# Mutational analysis of a minibinder against a Tylenchina gamma-glutamylcyclotransferase family protein

The target was a gamma-glutamylcyclotransferase family protein from Tylenchina.

Target sequence: MTYERHLVFLYGTLKTGEPNHHVLNNPDTGVHELIGIGHTIEKFTLVIATQFNIPFLLNEPGKGHQITGEIYSVDEKKLAELDRLEDYPNLYKREKHSIKMINDEVLHAWIYLLPIWSEEIVQTASAPLQIYNSNGPHGRVLEKTKILEIMERENLNLFQLIKGTQEI

Starting binder sequence: GERERRRERREELRRELEALFRRFEELLQEFFAFQRELREFQEGGSSEGEIERVENEVWFTEYRLARVFTFYEMTLRELENF

This is the structural model for those sequences.
Amino acid sequence: MTYERHLVFLYGTLKTGEPNHHVLNNPDTGVHELIGIGHTIEKFTLVIATQFNIPFLLNEPGKGHQITGEIYSVDEKKLAELDRLEDYPNLYKREKHSIKMINDEVLHAWIYLLPIWSEEIVQTASAPLQIYNSNGPHGRVLEKTKILEIMERENLNLFQLIKGTQEI
Amino acid sequence: GERERRRERREELRRELEALFRRFEELLQEFFAFQRELREFQEGGSSEGEIERVENEVWFTEYRLARVFTFYEMTLRELENF
Repeated sequence: MTYERHLVFLYGTLKTGEPNHHVLNNPDTGVHELIGIGHTIEKFTLVIATQFNIPFLLNEPGKGHQITGEIYSVDEKKLAELDRLEDYPNLYKREKHSIKMINDEVLHAWIYLLPIWSEEIVQTASAPLQIYNSNGPHGRVLEKTKILEIMERENLNLFQLIKGTQEI
Repeated sequence: GERERRRERREELRRELEALFRRFEELLQEFFAFQRELREFQEGGSSEGEIERVENEVWFTEYRLARVFTFYEMTLRELENF
């Protein structure tokens, strides 16, 4: 019995050598296989917002760059896990788009895209990127061991509101 | 008119902020649940592989929190500037 496979284009922190790649490697959440490197045929705006070094791919086709990333073949279980990790459909949406591989083959793969964004993201984001590297020249650093501490320092009131609603 | 569009935008931002608050709260509960699981595994002598799996869940949930926090903060600041 063969399982259905899906092609997914990953452009951010889940790529090989990026900080969240280990999430793909968890065998309890399904199967994945790296197919190769390619770029979107369509242009998109890829930016890094805030100090957390988180890439956002805006669903604004025709602007920005053709985005470089990796195509993976995943089973249905891994696709569902990726949907959960990307907060699909609540935050990100996914659409199929054409990817031109380094060997010139054109594949059609799911891409997670941000369909709605605040103007603050545009005002504070990096310049549009062709490729995301967490250690790239965008001048932003993800400090993995201090993320929660930073969030609490920047908005203590949010954490106190949550604490209050849990007690009531 | 322009005043009506501003009012509608403000209400949209408030609704978005409320949704982001709920999402952040949910993720924070997931984060604490994974942290508790990690401590139980470490204290209970679980294998290194089992501990590493839960450590990865803690870390990635923290990453997802940061993503939602980013949108919450930007939405809040936009609303405060109205």

All structures were modelled, so every effect on binding is a prediction rather than a measurement.

## 1. Phe21Glu and Phe60Arg

Phe21, on the binder's first helix, lay against target Leu158, Leu161 and Ile162, while Phe60, on the second, covered target Asn20, Val23 and Leu85. The mutant scored below the parent, the starting design, and was discarded. It could not be placed reliably on the target. Charges probably suited these largely nonpolar patches poorly, although neither mutation was tested alone.

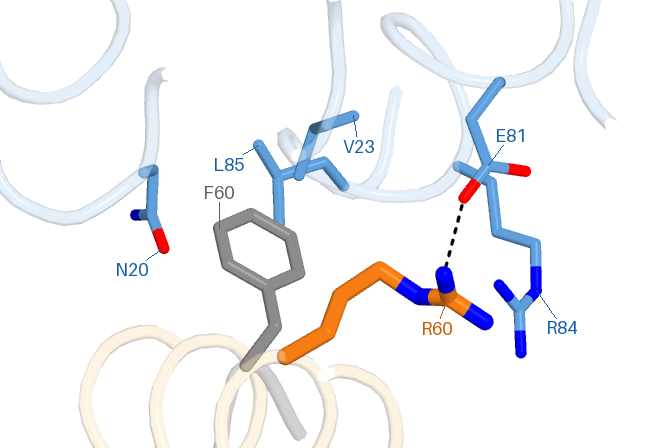
Phe60Arg near target Asn20, Val23 and Leu85, with the old side chain in gray, the new in orange and target residues in blue. Throughout, dashed lines are the polar contacts of just the one model drawn; the text goes by what most predictions agree on, which may be fewer bonds.

## 2. Leu65Met and Glu78Ile

On the second helix, Leu65 rested on target Met151 and Glu78 grazed target Ser118. Predicted affinity was essentially unchanged, and the parent was retained. Met65 kept the same partner and Ile78 settled against Ser118. Exchanging one nonpolar side chain for another at 65 apparently made little difference.

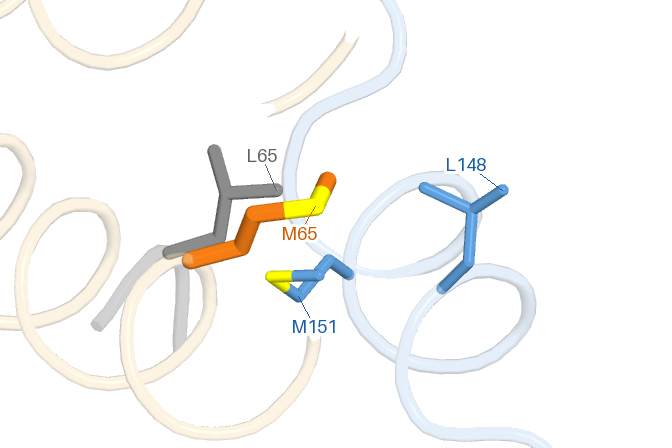
Leu65Met beside target Leu148 and Met151.

## 3. Leu28Phe and Phe69His

Leu28, on the first helix, contacted target Phe159 and Ile162, and Phe69, on the second, spanned target Met151, Glu154, Asn155 and Leu158. The mutant scored level with the parent and was not kept. Phe28 preserved the leucine's contacts, while His69 lay against target Phe52 and Met151. Both sites seemed to accommodate a different shape.

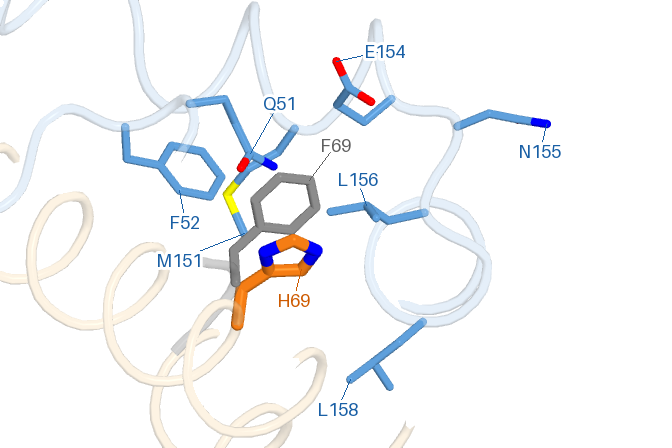
Phe69His with target Phe52, Met151, Glu154, Asn155 and Leu158.

## 4. Leu28Ser and Thr70Ile

Leu28 was mutated again, removing the side chain that met target Phe159 and Ile162, together with second-helix Thr70, which touched target Thr50. Predicted affinity held steady, so the parent stayed. Ser28 had no stable partner, whereas Ile70 reached target Phe52 and Phe56. The new hydrophobic packing may have offset a loss, or position 28 may have contributed little.

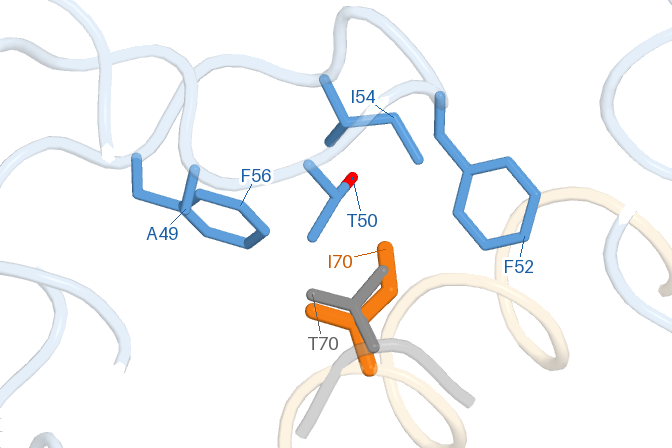
Thr70Ile near target Thr50, Phe52 and Phe56.

## 5. Phe69His and Met74Ile

Phe69 lay along the target from Met151 to Leu158, and Met74, further down the second helix, contacted target Ile121. The pair was predicted to weaken binding and was rejected. His69 now met target Phe52 and Leu156, and Ile74 still touched Ile121. Since His69 had been tolerated in mutant 3, suspicion fell on the branched, less flexible isoleucine, but the histidine also sat differently here.

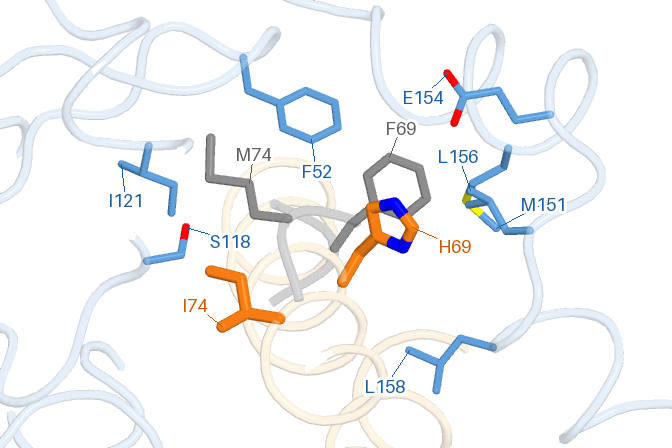
Phe69His and Met74Ile with target Phe52, Ile121, Met151 and Leu156.

## 6. Arg67Val and Phe69Lys

Second-helix Arg67 formed salt bridges with target Glu86 and Asp87, hydrogen-bonded to the Leu85 backbone, and lay against Ile54, Leu91 and Tyr92. Binder Phe69 covered target Met151 and its neighbours. Predicted affinity fell, and the parent was kept. The binder shifted, leaving Val67 touching only target Leu91 and Lys69 paired with target Glu154. Losing all hydrogen bonding at 67 and aromatic packing at 69 could each have contributed.

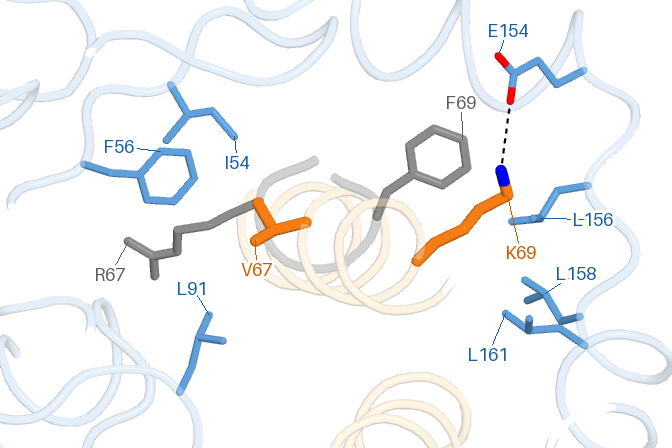
Arg67Val and Phe69Lys near target Ile54, Leu91, Glu154 and Leu158.

## 7. Glu30Ser

Glu30, on the first helix, only brushed target Arg84. The mutant scored on a par with the parent and was set aside. Ser30 made no lasting contact, suggesting that the glutamate had added little despite the nearby positive charge.

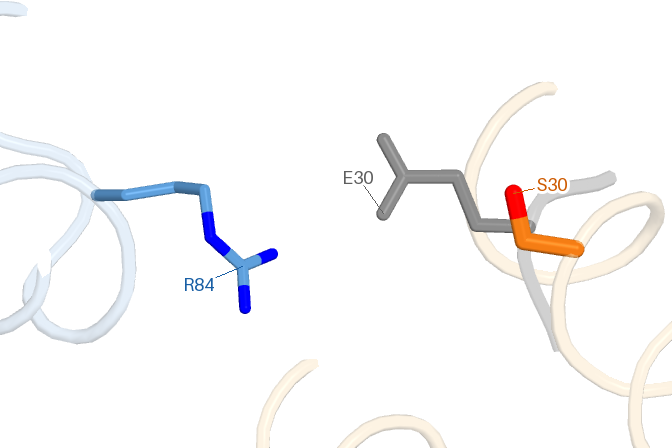
Glu30Ser and target Arg84.

## 8. Phe60Ile and Glu78Asp

Phe60 covered target Asn20, Val23 and Leu85, while Glu78 lay at the margin near target Ser118. Predicted affinity rose, and this mutant became the parent. Ile60 kept the ring's partners and added target His22, and binder Tyr63 and Arg64 gained packing against target Leu85 and Arg84, respectively. Asp78 remained peripheral. A smaller hydrophobic residue at 60 plausibly let the helix seat better, although its effect was not isolated.

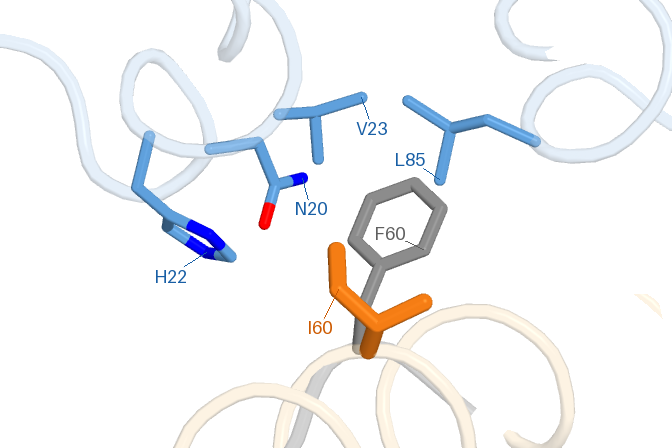
Phe60Ile with target Asn20, His22, Val23 and Leu85.

## 9. Glu25Gly

Glu25, on the first helix, leaned on target Ile162 and hydrogen-bonded to target Thr165. Its replacement left predicted affinity about the same, and the parent stood. Gly25 only skimmed target Ile162 and Gln166, while binder Phe21 reached Thr165. The hydrogen bond therefore appeared dispensable.

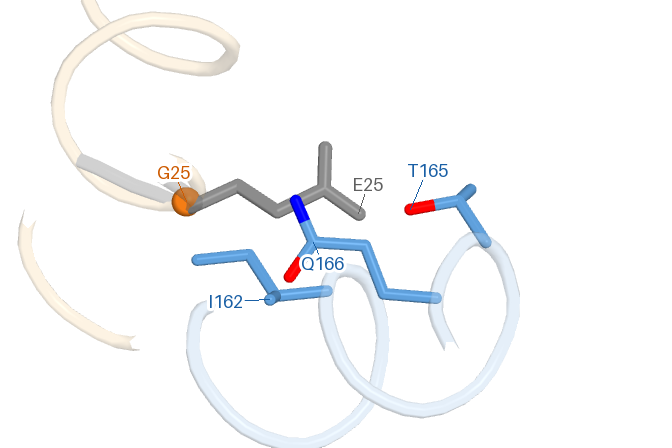
Glu25Gly near target Ile162, Thr165 and Gln166.

## 10. Glu62Trp and Arg67Tyr

Second-helix Glu62 touched target Ile147 and hydrogen-bonded to the Leu148 backbone. Binder Arg67 held its polar network with target Leu85, Glu86 and Asp87, alongside Phe56 and Tyr92. The mutant scored far below the parent and was dropped. Trp62 contacted target Phe52, Leu142 and Ile147, and Tyr67 hydrogen-bonded to target Glu86 amid extensive packing. However, the binder moved, and its first helix lost contacts with target Phe159 and Ile162. One or both rings may have been too bulky for the original arrangement.

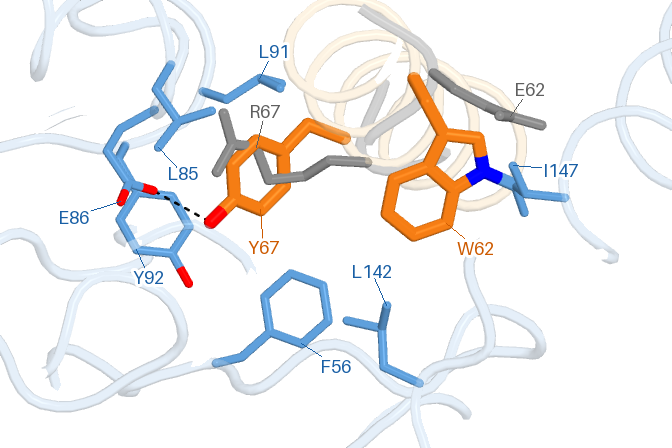
Arg67Tyr and Glu62Trp with target Phe56, Glu86, Tyr92, Leu142 and Ile147.

## 11. Glu62Ala and Arg64Lys

Glu62 met target Ile147 and the Leu148 backbone. Binder Arg64, on the same helix, lay against target Arg84 and Leu85, hydrogen-bonded to the Arg84 backbone and formed a salt bridge with Asp87. No appreciable change in binding was predicted, and neither mutation was adopted here. Ala62 contacted target Met151. Lys64 still touched Leu85 and remained near the like charge of Arg84, but lost both polar bonds. Opposing effects could have cancelled.

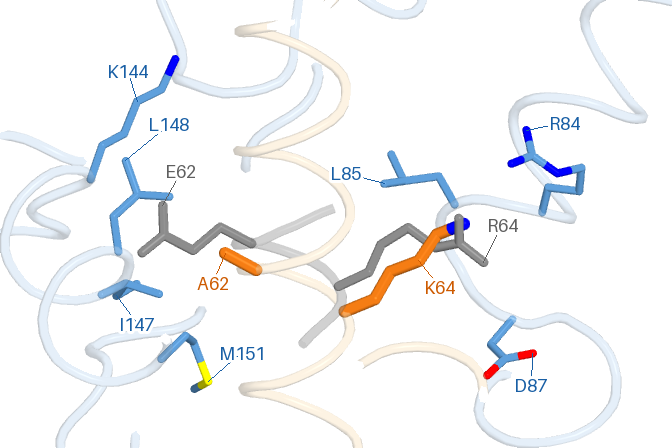
Arg64Lys and Glu62Ala near target Arg84, Leu85, Asp87, Ile147 and Met151.

## 12. Glu62Ala

Glu62 was next replaced alone, again removing the side chain that met target Ile147 and Leu148. This mutation was predicted to strengthen binding and was carried into a new parent. Ala62 rested on target Met151, and binder Phe31 gained contacts with target Met151 and Glu152. A small, uncharged residue probably fitted this mostly hydrophobic helix face better than a carboxylate. Comparison with mutant 11 implied that Arg64Lys had erased the benefit.

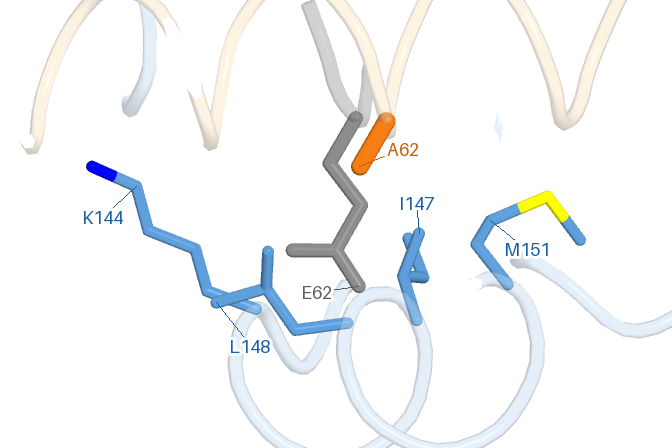
Glu62Ala with target Lys144, Ile147, Leu148 and Met151.

## 13. Glu16Asp and Phe32Leu

On the first helix, Glu16 had no consistent partner, and Phe32 touched target Asn155. The mutant scored about as well as the parent, which was retained. Asp16 likewise stayed free, and Leu32 only grazed Asn155, suggesting that the ring was not essential.

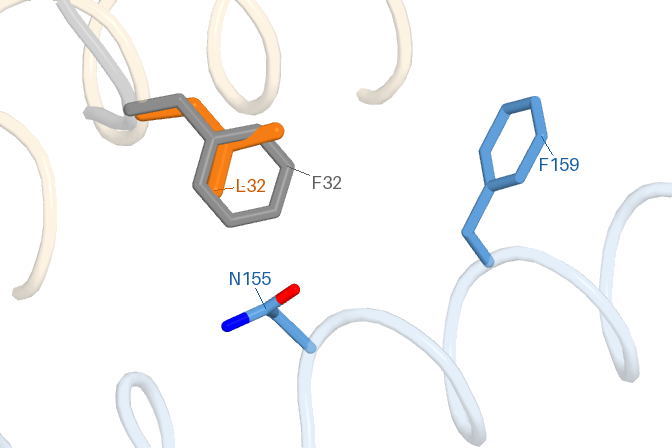
Phe32Leu near target Asn155 and Phe159.

## 14. Glu30Asp and Phe69Glu

In this parent, Glu30 made no stable contact and Phe69 rested on target Leu158. Predicted affinity hardly moved, and the mutant was not pursued. Asp30 remained unengaged. Glu69 hydrogen-bonded to target Asn155 but approached the like charge of target Glu154. The new bond may have balanced that repulsion and the lost packing.

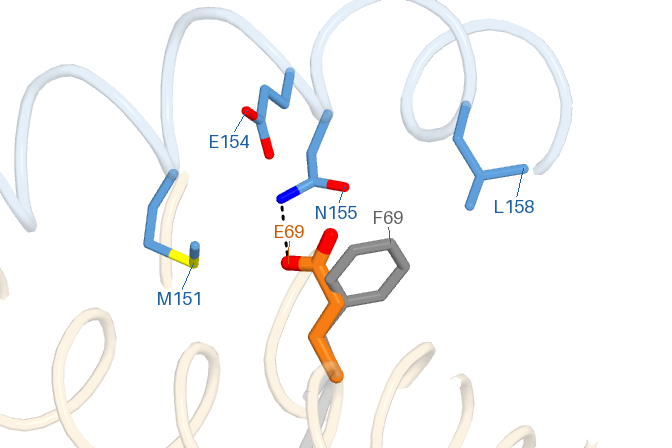
Phe69Glu with target Met151, Glu154, Asn155 and Leu158.

## 15. Glu16Pro and Glu25Ala

Neither first-helix glutamate had a persistent target contact in this parent. The pair was predicted to be roughly neutral for binding and was left out. Pro16 brushed target Ile116, and Ala25 touched target Ile162. Even proline, which usually disturbs helices, was tolerated, consistent with a minor role for these positions.

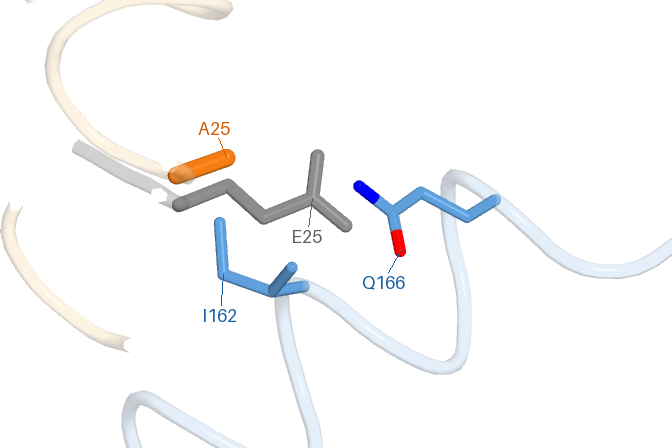
Glu25Ala beside target Ile162 and Gln166.

## 16. Leu28Val and Arg67Asn

Leu28 now contacted target Asn155 and Phe159. Binder Arg67 lay against target Ile54, bonded to the Leu85 backbone and formed salt bridges with Glu86 and Asp87. The mutant scored above the parent and replaced it. Val28 only skimmed Asn155, while Asn67 exchanged the arginine's network for packing and a hydrogen bond with target Tyr92. Binder Phe71 gained contacts with target Tyr92 and Pro115. Unlike valine or tyrosine, asparagine was both compact and polar, which may have helped the neighbouring ring to seat, though the two mutations were not separated.

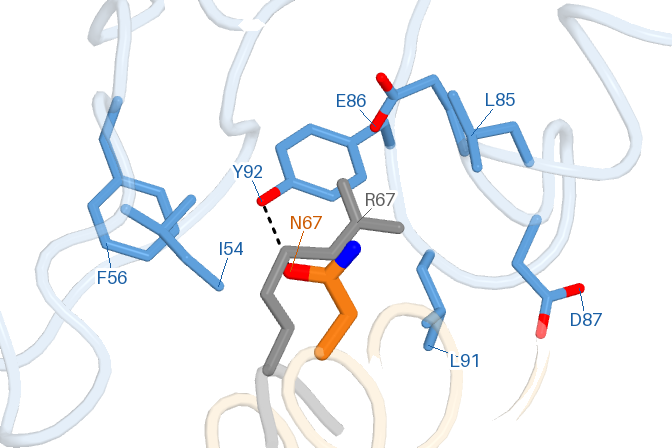
Arg67Asn with target Leu85, Glu86, Asp87 and Tyr92.

## 17. Phe71Leu

Phe71, on the second helix, nestled among target Leu91, Tyr92, Leu114 and Pro115. Predicted affinity fell sharply, and the parent was retained. Leu71 reached only target Asn90 and Leu91, and binder Asn67 lost its hold on Tyr92. The aromatic ring apparently filled a site that leucine could not, while supporting the adjacent hydrogen bond.

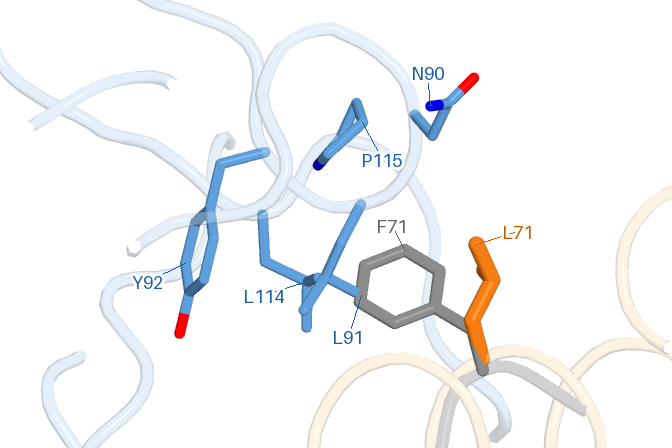
Phe71Leu with target Asn90, Leu91, Tyr92, Leu114 and Pro115.

## The best design and the preferences of the target

Mutant 16 was the best design, carrying Leu28Val, Phe60Ile, Glu62Ala, Arg67Asn and Glu78Asp. It scored far above the starting design, and its interface was modelled with confidence.

Final binder sequence: GERERRRERREELRRELEALFRRFEELVQEFFAFQRELREFQEGGSSEGEIERVENEVWITAYRLANVFTFYEMTLRDLENF

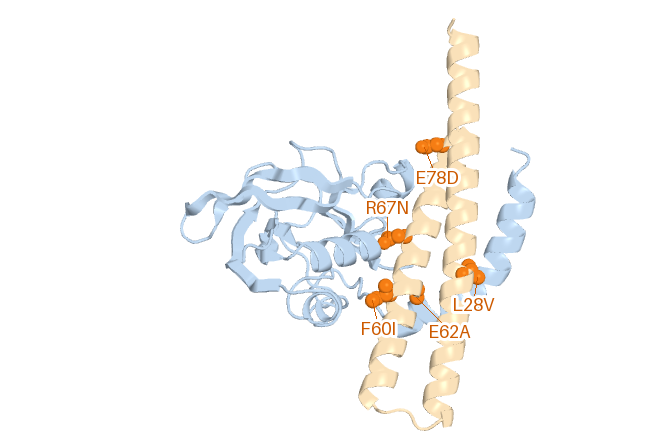
The final complex, with the target in pale blue, the binder in pale orange and side chains differing from the start as orange spheres.

The binder's second helix carried most of the interface. The clearest predicted preferences, each shown by a single mutation, were for phenylalanine over leucine at 71, against target Leu91, Tyr92, Leu114 and Pro115, and for alanine over glutamate at 62, against target Met151. The predictions also favored arginine over lysine at 64, where it bonded to the target Arg84 backbone. Paired mutations gave more tentative support to isoleucine at 60, over target Val23 and Leu85, asparagine at 67, beside target Tyr92, and methionine at 74, against target Ile121.

On the first helix, Phe21 and Phe31 supplied packing against target Phe159 and Ile162, and target Leu148 and Met151, respectively. Binder positions 16, 25, 28, 30, 32, 65, 70 and 78 accepted substitutions, and position 69 did so in some combinations.

The predictions disfavored shrinking Phe71 to leucine, introducing charges at 21 and 60 together, combining Val67 with Lys69, and placing large rings at both 62 and 67. Overall, they favored a well-seated aromatic anchor at 71 and compact side chains at 60, 62 and 67, even at the cost of salt bridges.